Student: The target is a DUF4158 domain-containing protein from the Bacillus cereus group.

Target sequence: MTSIERTAYPRFKQNLTRKELNEIYTVTYEENQFAHRVARGTIPVFSLLVMLKSFQRLGYFPRPKDIPSVVIHHIRSSLRISNETEPNFRTKSIYRHQKVIREHLQVLPFGKDALHVATNAIYKASQVMDNPADLINVSIEELIKERYELPAFS

Starting minibinder: DEEEEEERLTSEFFAGLYQEYQESVENGEDEITAMISILARYAAKAKKNGLDELASVFKRMYKVAKKNQ

Computed backbone of the complex, before any changes:
Amino acid sequence: MTSIERTAYPRFKQNLTRKELNEIYTVTYEENQFAHRVARGTIPVFSLLVMLKSFQRLGYFPRPKDIPSVVIHHIRSSLRISNETEPNFRTKSIYRHQKVIREHLQVLPFGKDALHVATNAIYKASQVMDNPADLINVSIEELIKERYELPAFS
Amino acid sequence: DEEEEEERLTSEFFAGLYQEYQESVENGEDEITAMISILARYAAKAKKNGLDELASVFKRMYKVAKKNQ
Repeated sequence: MTSIERTAYPRFKQNLTRKELNEIYTVTYEENQFAHRVARGTIPVFSLLVMLKSFQRLGYFPRPKDIPSVVIHHIRSSLRISNETEPNFRTKSIYRHQKVIREHLQVLPFGKDALHVATNAIYKASQVMDNPADLINVSIEELIKERYELPAFS
Repeated sequence: DEEEEEERLTSEFFAGLYQEYQESVENGEDEITAMISILARYAAKAKKNGLDELASVFKRMYKVAKKNQ
């Protein structure tokens, strides 16, 4: 048994089926309208939607290298844009887009308040739990319950 | 702003801790031994960066891990 199976930290599922891609990662009309209100141009809209669909699944914004190519491809197909169009996550506007996505989904940013929620959960659980992996899981579950963005690399 | 940078570092250190722990176990390292090593380093890293609350929680988790060693 690996530690991955014991942690509540969300990750992209390995070996996504076509049905799962269609159900989870198809861009809706409303999501497309949202993206066009926030970003201008094909690449910025595409990039924002990749971030949105990823955040909906993970509760955090993943590093670009951690996003499965099949997910990016499926979103590209959803938008009916050129197969050669690639997302761009190295723009000055990326942090503004992330902020707008969090607000759209009613998720609080991971900051000082989130840290207090996570630390309080860990301290309380540490009185009865003897496995630090379980303490990590408690903190993640409490952050999700309180609607906070999960910690992530930026 | 300094507060925004502290928040970014806090998120990054939590995520780094999760990732290093996962990688250590995937590489066949003992779960408790790996967590003790990682927590000690991240507690020191948090303290060095002035992230006192984060350092405190990592130290608490470290103490829990040491009890199981």

All structures and outcomes here are computed predictions, with nothing measured in a lab.

What does Val57→Ala/Lys59→Glu do? In the binder's third helix, Val57 rests against target Thr119 and Ile122, while Lys59 has no stable partner.

Tutor: It is predicted to be advantageous and becomes the parent, the design to beat. Ala57 keeps Thr119 but leaves Ile122, and Glu59 makes no lasting contact. A smaller side chain may let the helix settle, though the charge reversal could also contribute.

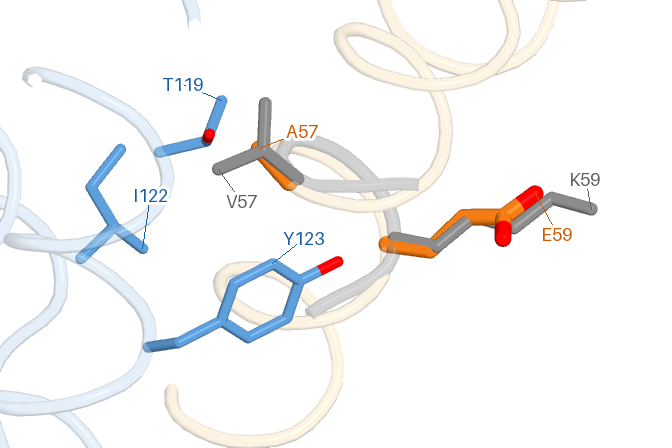
Val57→Ala/Lys59→Glu near target Thr119 and Ile122, with old side chains gray, new ones orange and target residues blue. The close-ups each come from a single predicted structure, whose polar contacts are dashed; the discussion ignores those that don't recur across predictions.

Student: And Ala15→Gly/Tyr18→Phe, in the first helix? Ala15 meets target Ala152 and Phe153; Tyr18 meets target Tyr9 and Ile136.

Tutor: Predicted affinity is lower. Phe18 keeps those partners and adds Phe153, but Gly15 only grazes the target. Glycine's missing methyl and poor helix propensity may be responsible, or the lost tyrosine hydroxyl.

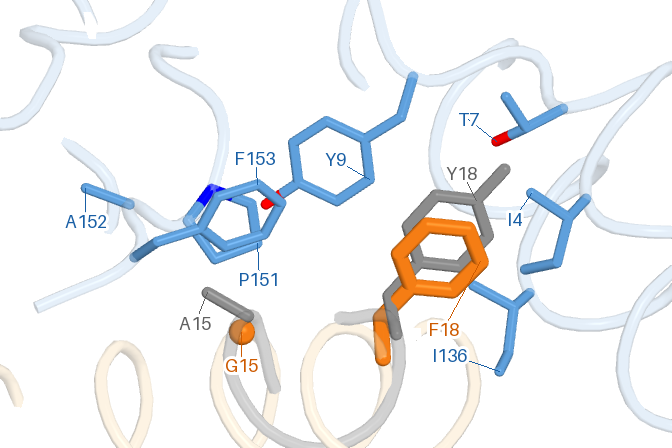
Ala15→Gly/Tyr18→Phe beside target Tyr9, Ile136 and Phe153.

Student: What about Glu26→Asp/Glu53→Arg? Glu26 forms a salt bridge with target Arg11. Glu53 lies against target Leu115 and hydrogen-bonds to His116 and Thr119.

Tutor: It comes out far behind in the prediction. The shorter Asp26 loses the bridge. Arg53 bonds to target Thr119 and Asn120 but no longer to His116, which may prefer an acidic partner. Either loss could matter.

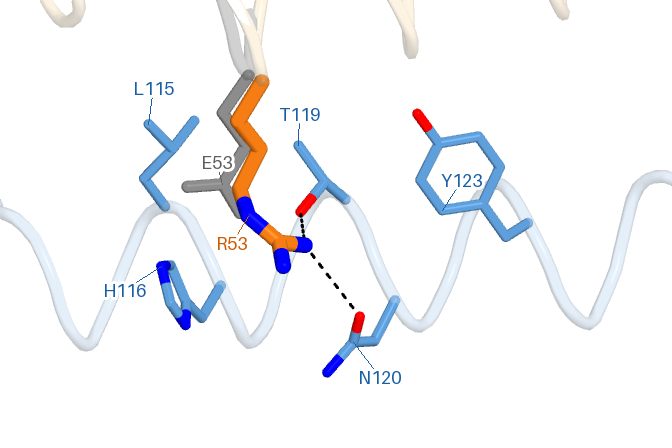
Glu53→Arg among target His116, Thr119 and Asn120.

Student: Leu17 leans on target Ile136. What happens with Leu17→Lys?

Tutor: That is expected to reduce affinity sharply, and no reliable bound arrangement emerges. Burying a charge against a hydrophobic side chain is probably too costly.

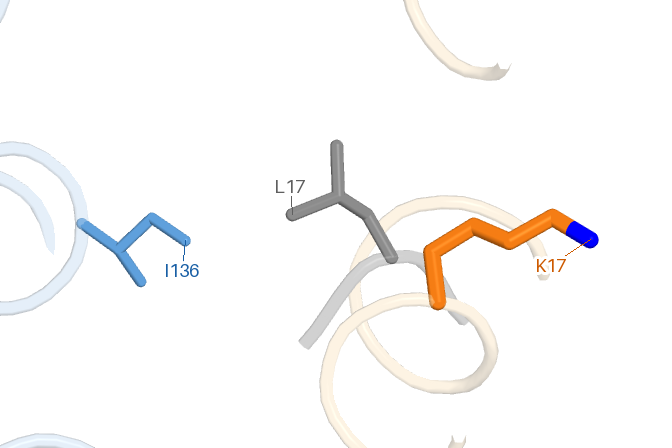
Leu17→Lys near target Ile136, overlaid on the parent's pose.

Student: How does Ala15→Ile fare, given alanine's contacts with target Ala152 and Phe153?

Tutor: It is expected to be a much weaker binder. Ile15 keeps both and adds target Tyr9, so more contact need not help. A bulky, branched side chain likely fits poorly where the helix runs close to the target.

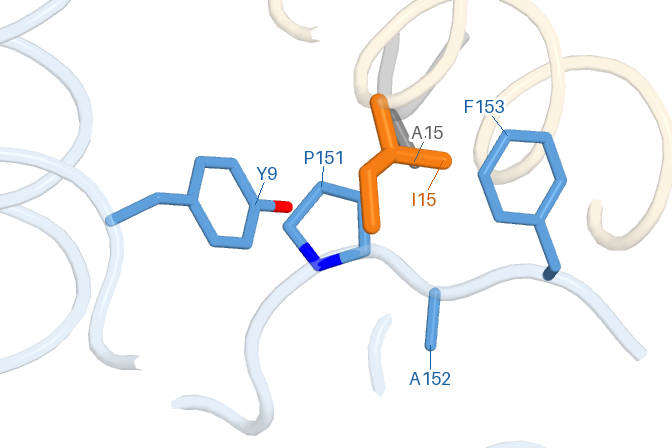
Ala15→Ile beside target Tyr9, Ala152 and Phe153.

Student: Consider Gln19→Met/Ser56→Val/Val64→His. Gln19 touches target Phe153, Ser56 skims target Tyr123, and Val64 sits on target Asp130 and Leu135.

Tutor: Together they are predicted to be very damaging. Met19 adds target Tyr9 and Arg11, and Val56 stays marginal. His64 shifts to target Ser126 and the Met129 backbone, while binder Glu53 loses Thr119. Polar histidine leaving Leu135 is a plausible cause, though it isn't isolated.

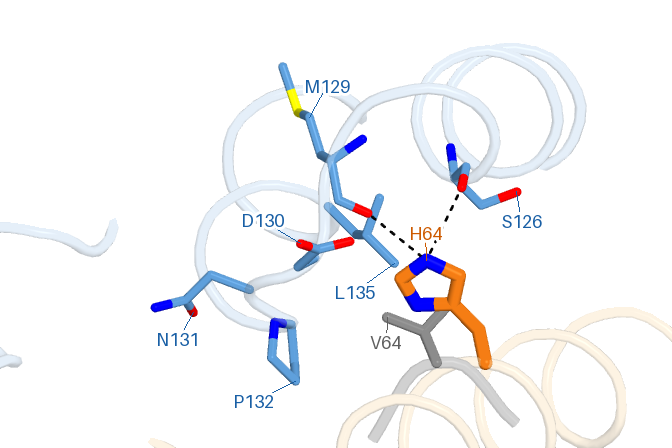
Val64→His near target Ser126, Met129 and Leu135.

Student: What of Phe14→Val/Glu53→Asp? Phe14 contacts target Ala118 and Pro151, and Glu53 bonds to target His116 and Thr119.

Tutor: Predicted affinity is far lower, with no dependable docking. Both side chains shrink, so valine may underfill a hydrophobic site, or aspartate may fall short of its partners.

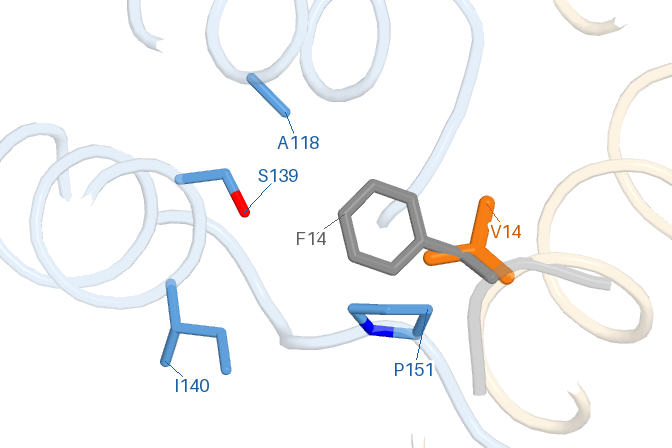
Phe14→Val near target Ala118 and Pro151.

Student: And Leu17→Lys/Leu39→Gly? Leu17 adjoins target Ile136, while Leu39, in the second helix, brushes target Pro132.

Tutor: This variant falls far behind in the prediction and cannot be placed with confidence. Lys17 alone does the same, so we learn little about Gly39.

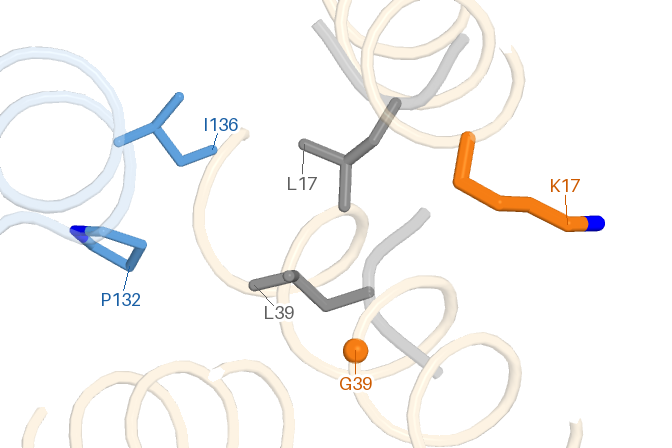
Leu17→Lys/Leu39→Gly near target Pro132 and Ile136.

Student: Early in the first helix, Glu7 lies against target Gly111. What does Glu7→Asn do?

Tutor: It is expected to enhance affinity, and this variant becomes the parent. Asn7 touches the same glycine, so the contacts don't explain the gain.

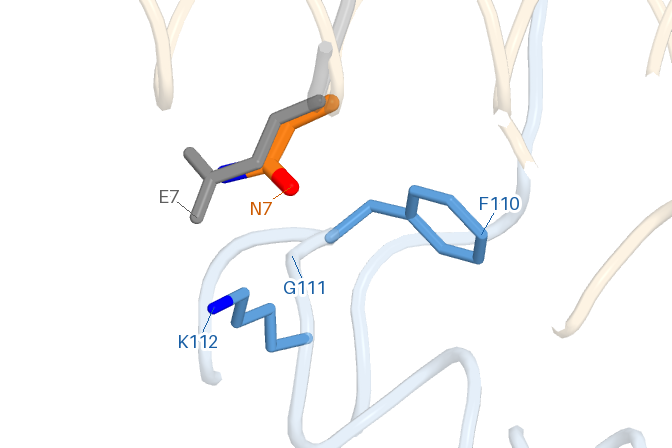
Glu7→Asn beside target Phe110, Gly111 and Lys112.

Student: How about Ala15→Gly/Gln19→Phe? Both original residues touch target Phe153, and Ala15 also meets Ala152.

Tutor: The pair is predicted to be damaging. Phe19 adds target Tyr9, but Gly15 again makes only glancing contact, and binder Ala57 loses a backbone hydrogen bond to target Tyr123. Both Gly15 variants trail in the prediction, which casts suspicion on glycine without isolating it.

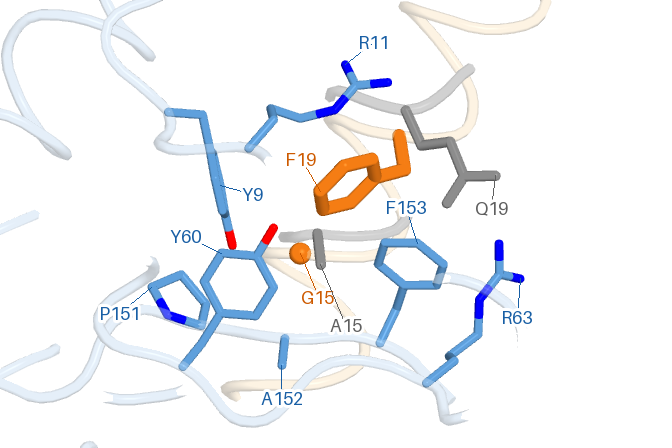
Ala15→Gly/Gln19→Phe near target Tyr9, Ala152 and Phe153.

Student: Take Phe14→Leu/Gln22→Asp/Lys67→Arg. Phe14 rests on target Pro151, Gln22 hardly reaches target Arg11, and Lys67 has no regular partner.

Tutor: It comes out ahead in the prediction and is the new parent. Leu14 contacts target Phe110 as well as Pro151. Asp22 lies against target Arg6, hydrogen-bonds to Thr7's side chain and backbone, and forms a salt bridge with Arg11. Arg67 pairs with target Asp130, and binder Tyr18 gains target Ile140 and Pro151. Matched charges around snug hydrophobic packing probably help, but the credit can't be divided.

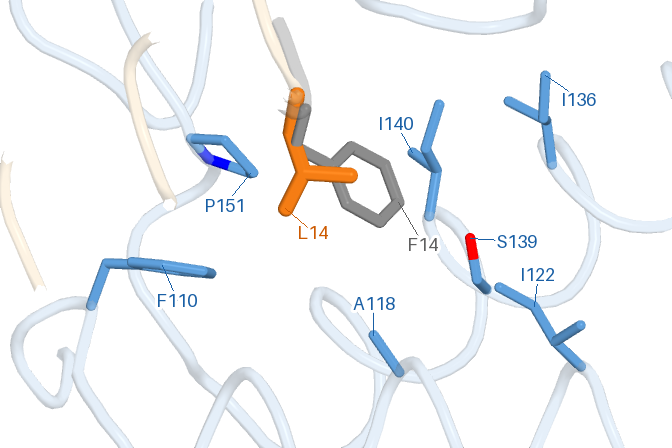
Phe14→Leu among target Phe110, Ile140 and Pro151.

Student: What about Ser11→Ala/Ala15→Leu/Met61→Phe? Ser11 hydrogen-bonds to the backbone of target Ala152, which Ala15 also touches. Met61 nestles among target Ile122, Leu135 and Ile136.

Tutor: A far weaker binder is expected, with no trustworthy pose. Ala11 cannot make that bond, Leu15 may crowd the site as isoleucine seems to, and rigid Phe61 may not fit where flexible methionine does.

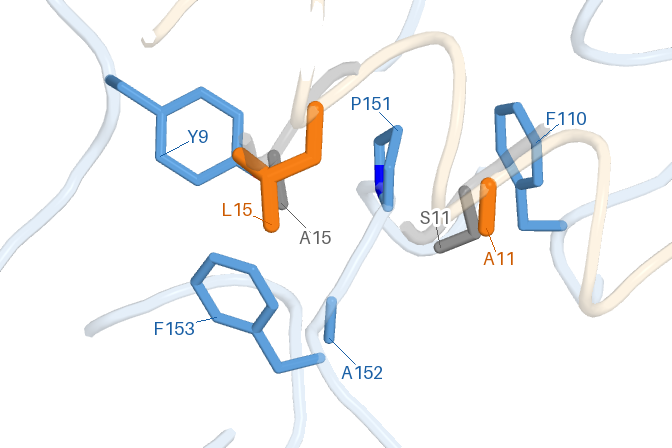
Ser11→Ala/Ala15→Leu near target Pro151, Ala152 and Phe153.

Student: And Tyr21→His/Val25→Thr/Glu31→Gly? Tyr21 bonds to the backbone of target Glu5 and covers Arg6, Thr7 and Ala133. Val25 touches that Glu5, while Glu31 skirts target residues 3 to 5.

Tutor: Predicted affinity is much lower. His21 keeps only Thr7 and Ala133, Thr25 makes faint contact, and Gly31 has none that lasts. Binder Asp22 also loses a hydrogen bond to Thr7. Tyrosine's reach may help hold the target's N-terminal loop, though the changes are confounded.

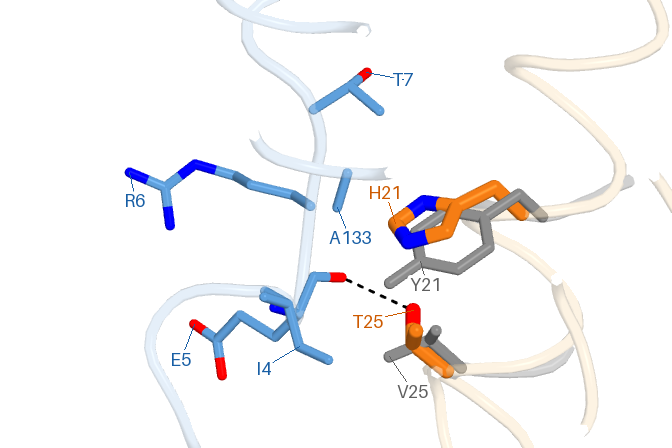
Tyr21→His/Val25→Thr near target Glu5, Arg6 and Thr7.

Student: What follows from Glu6→Asp/Tyr18→Asn? Binder Glu6 grazes target Lys112, and Tyr18 spans target Tyr9, Ile136, Ile140 and Pro151.

Tutor: The variant is predicted to be severely damaging, leaving the binding mode uncertain. Asn18 is the likelier cause, since a small polar group is a poor substitute for a ring on this hydrophobic patch.

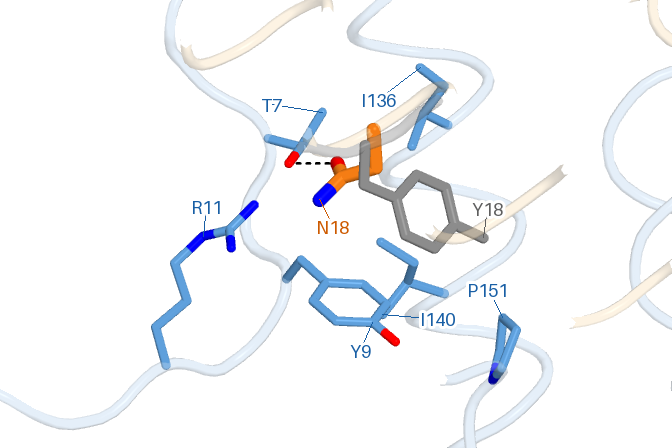
Tyr18→Asn near target Tyr9, Ile136, Ile140 and Pro151.

Student: How does Leu39→Ala/Ala57→Leu/Lys66→Glu compare? Leu39 just reaches target Pro132, Ala57 touches target Thr119, and Lys66 has no steady contact.

Tutor: It is predicted to be tolerated, with no clear gain, so the parent stays. Leu57 adds target Ile122, while Ala39 and Glu66 hold no lasting contacts. Position 57 apparently has room for leucine, so small size alone is unlikely to explain the Val57→Ala/Lys59→Glu result.

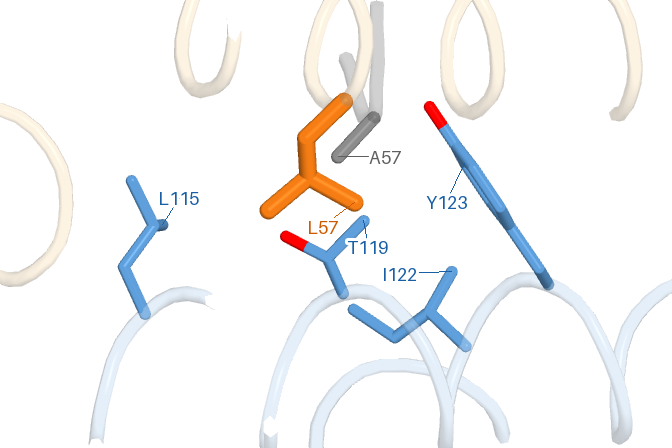
Ala57→Leu beside target Thr119 and Ile122.

Student: Glu31, in the second helix, lightly touches target Ser3, Ile4 and Glu5. What about Glu31→Leu?

Tutor: Predicted affinity is about the same, and the change is not kept. Leu31 merely brushes Ile4, probably too lightly for its hydrophobicity to count.

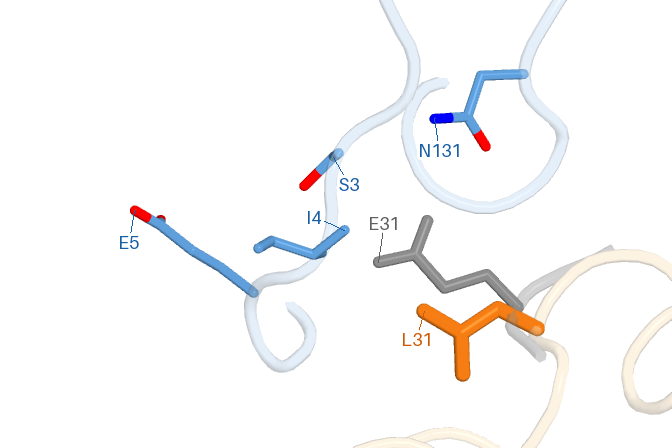
Glu31→Leu near target Ser3, Ile4 and Glu5.

Student: And Tyr18→Val/Glu26→Pro? Tyr18 covers the patch around target Ile136, and in this parent Glu26 forms a salt bridge with target Arg6.

Tutor: That is expected to reduce affinity. Val18 touches only target Thr7 and Tyr9, giving up Ile136, Ile140 and Pro151. Pro26 loses the bridge and may distort the helix. Either change could account for the drop.

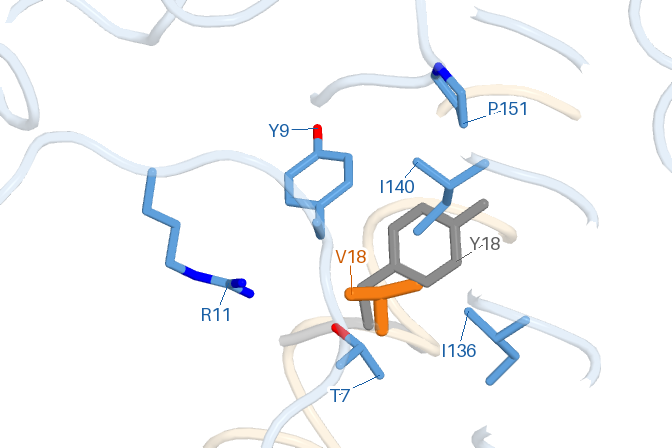
Tyr18→Val near target Thr7, Tyr9 and Ile136.

Student: What does Leu54→Ile/Ala57→Ser/Val64→Ile do? Leu54 skims target Leu115, Ala57 meets target Thr119, and Val64 fits against target Asp130, Pro132 and Leu135.

Tutor: It lands far behind in the prediction. Ile54 settles on Leu115, but Ser57 and Ile64 keep only faint contacts, and binder Met61 loses target Ile136. The third helix may sit less snugly, although no single change can be blamed.

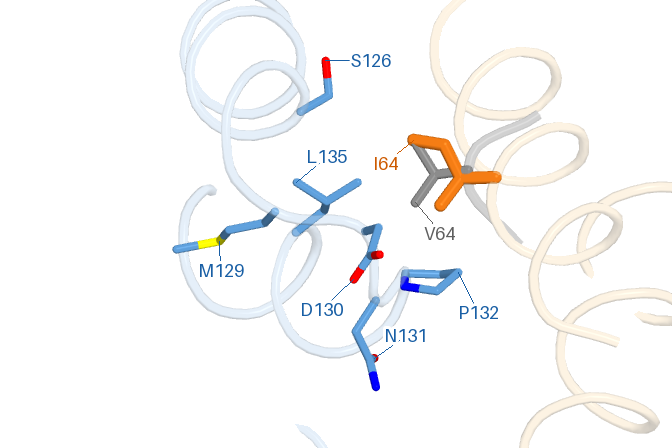
Val64→Ile near target Asp130, Pro132 and Leu135.

Student: What about Glu31→Pro, at that light contact with the target's N-terminal loop?

Tutor: It comes out level in the prediction and is not carried forward. Pro31 has no persistent target contact. The position lies near the start of its helix, where proline is often accommodated.

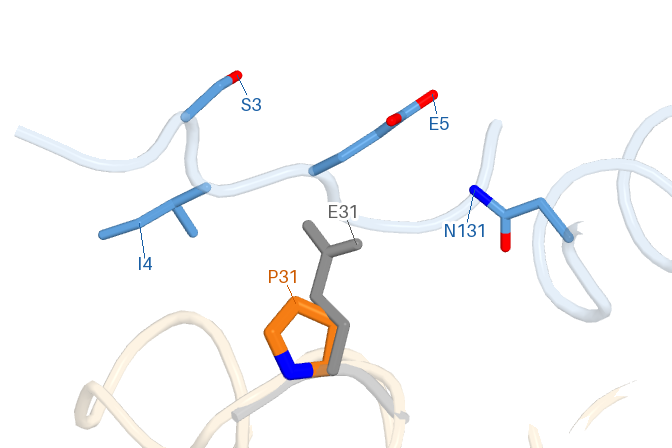
Glu31→Pro near target Ser3, Ile4 and Glu5.

Student: Which design is best overall?

Tutor: The one carrying Glu7→Asn/Phe14→Leu/Gln22→Asp/Val57→Ala/Lys59→Glu/Lys67→Arg. It is expected to be a much stronger binder than the start, and its interface is predicted with confidence.

Final sequence: DEEEEENRLTSEFLAGLYQEYDESVENGEDEITAMISILARYAAKAKKNGLDELASAFERMYKVAKRNQ

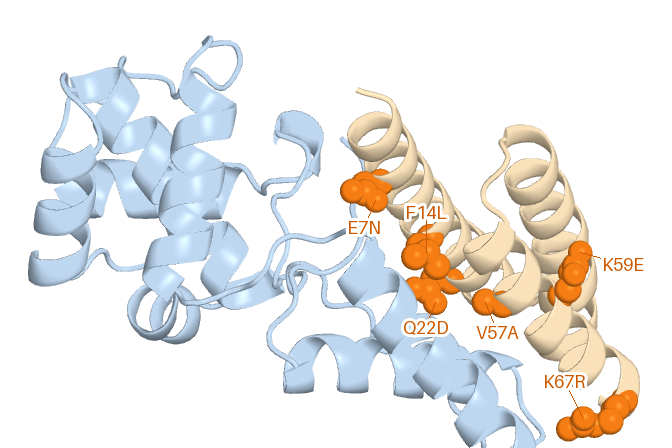
The final complex, with the target pale blue, the binder pale orange and side chains that differ from the start as orange spheres.

Student: So what does this target want from a binder?

Tutor: The predictions favor a hydrophobic center. Binder Leu14 lies on target Phe110 and Pro151, while Leu17, Tyr18, Met35 and Met61 gather around target Ile136. Position 15 seems to need alanine's small methyl against target Ala152 and Phe153, and compact Val64 suits target Pro132 and Leu135.

Around that center, they favor well-matched polar groups: binder Ser11 to the target's Ala152 backbone, Tyr21 and Asp22 to its N-terminal loop, Glu26 to its Arg6, Glu53 to its His116 and Thr119, and Arg67 to its Asp130. Asn7 is preferred to glutamate for unclear reasons, position 31 is permissive, and position 57 accepts alanine or leucine.

The clearest things to avoid, by prediction, are lysine at 17 and isoleucine at 15, each tested alone. Evidence from combined changes also argues against glycine at 15, losing the ring at 18, replacing Tyr21 or Glu53, and enlarging Val64.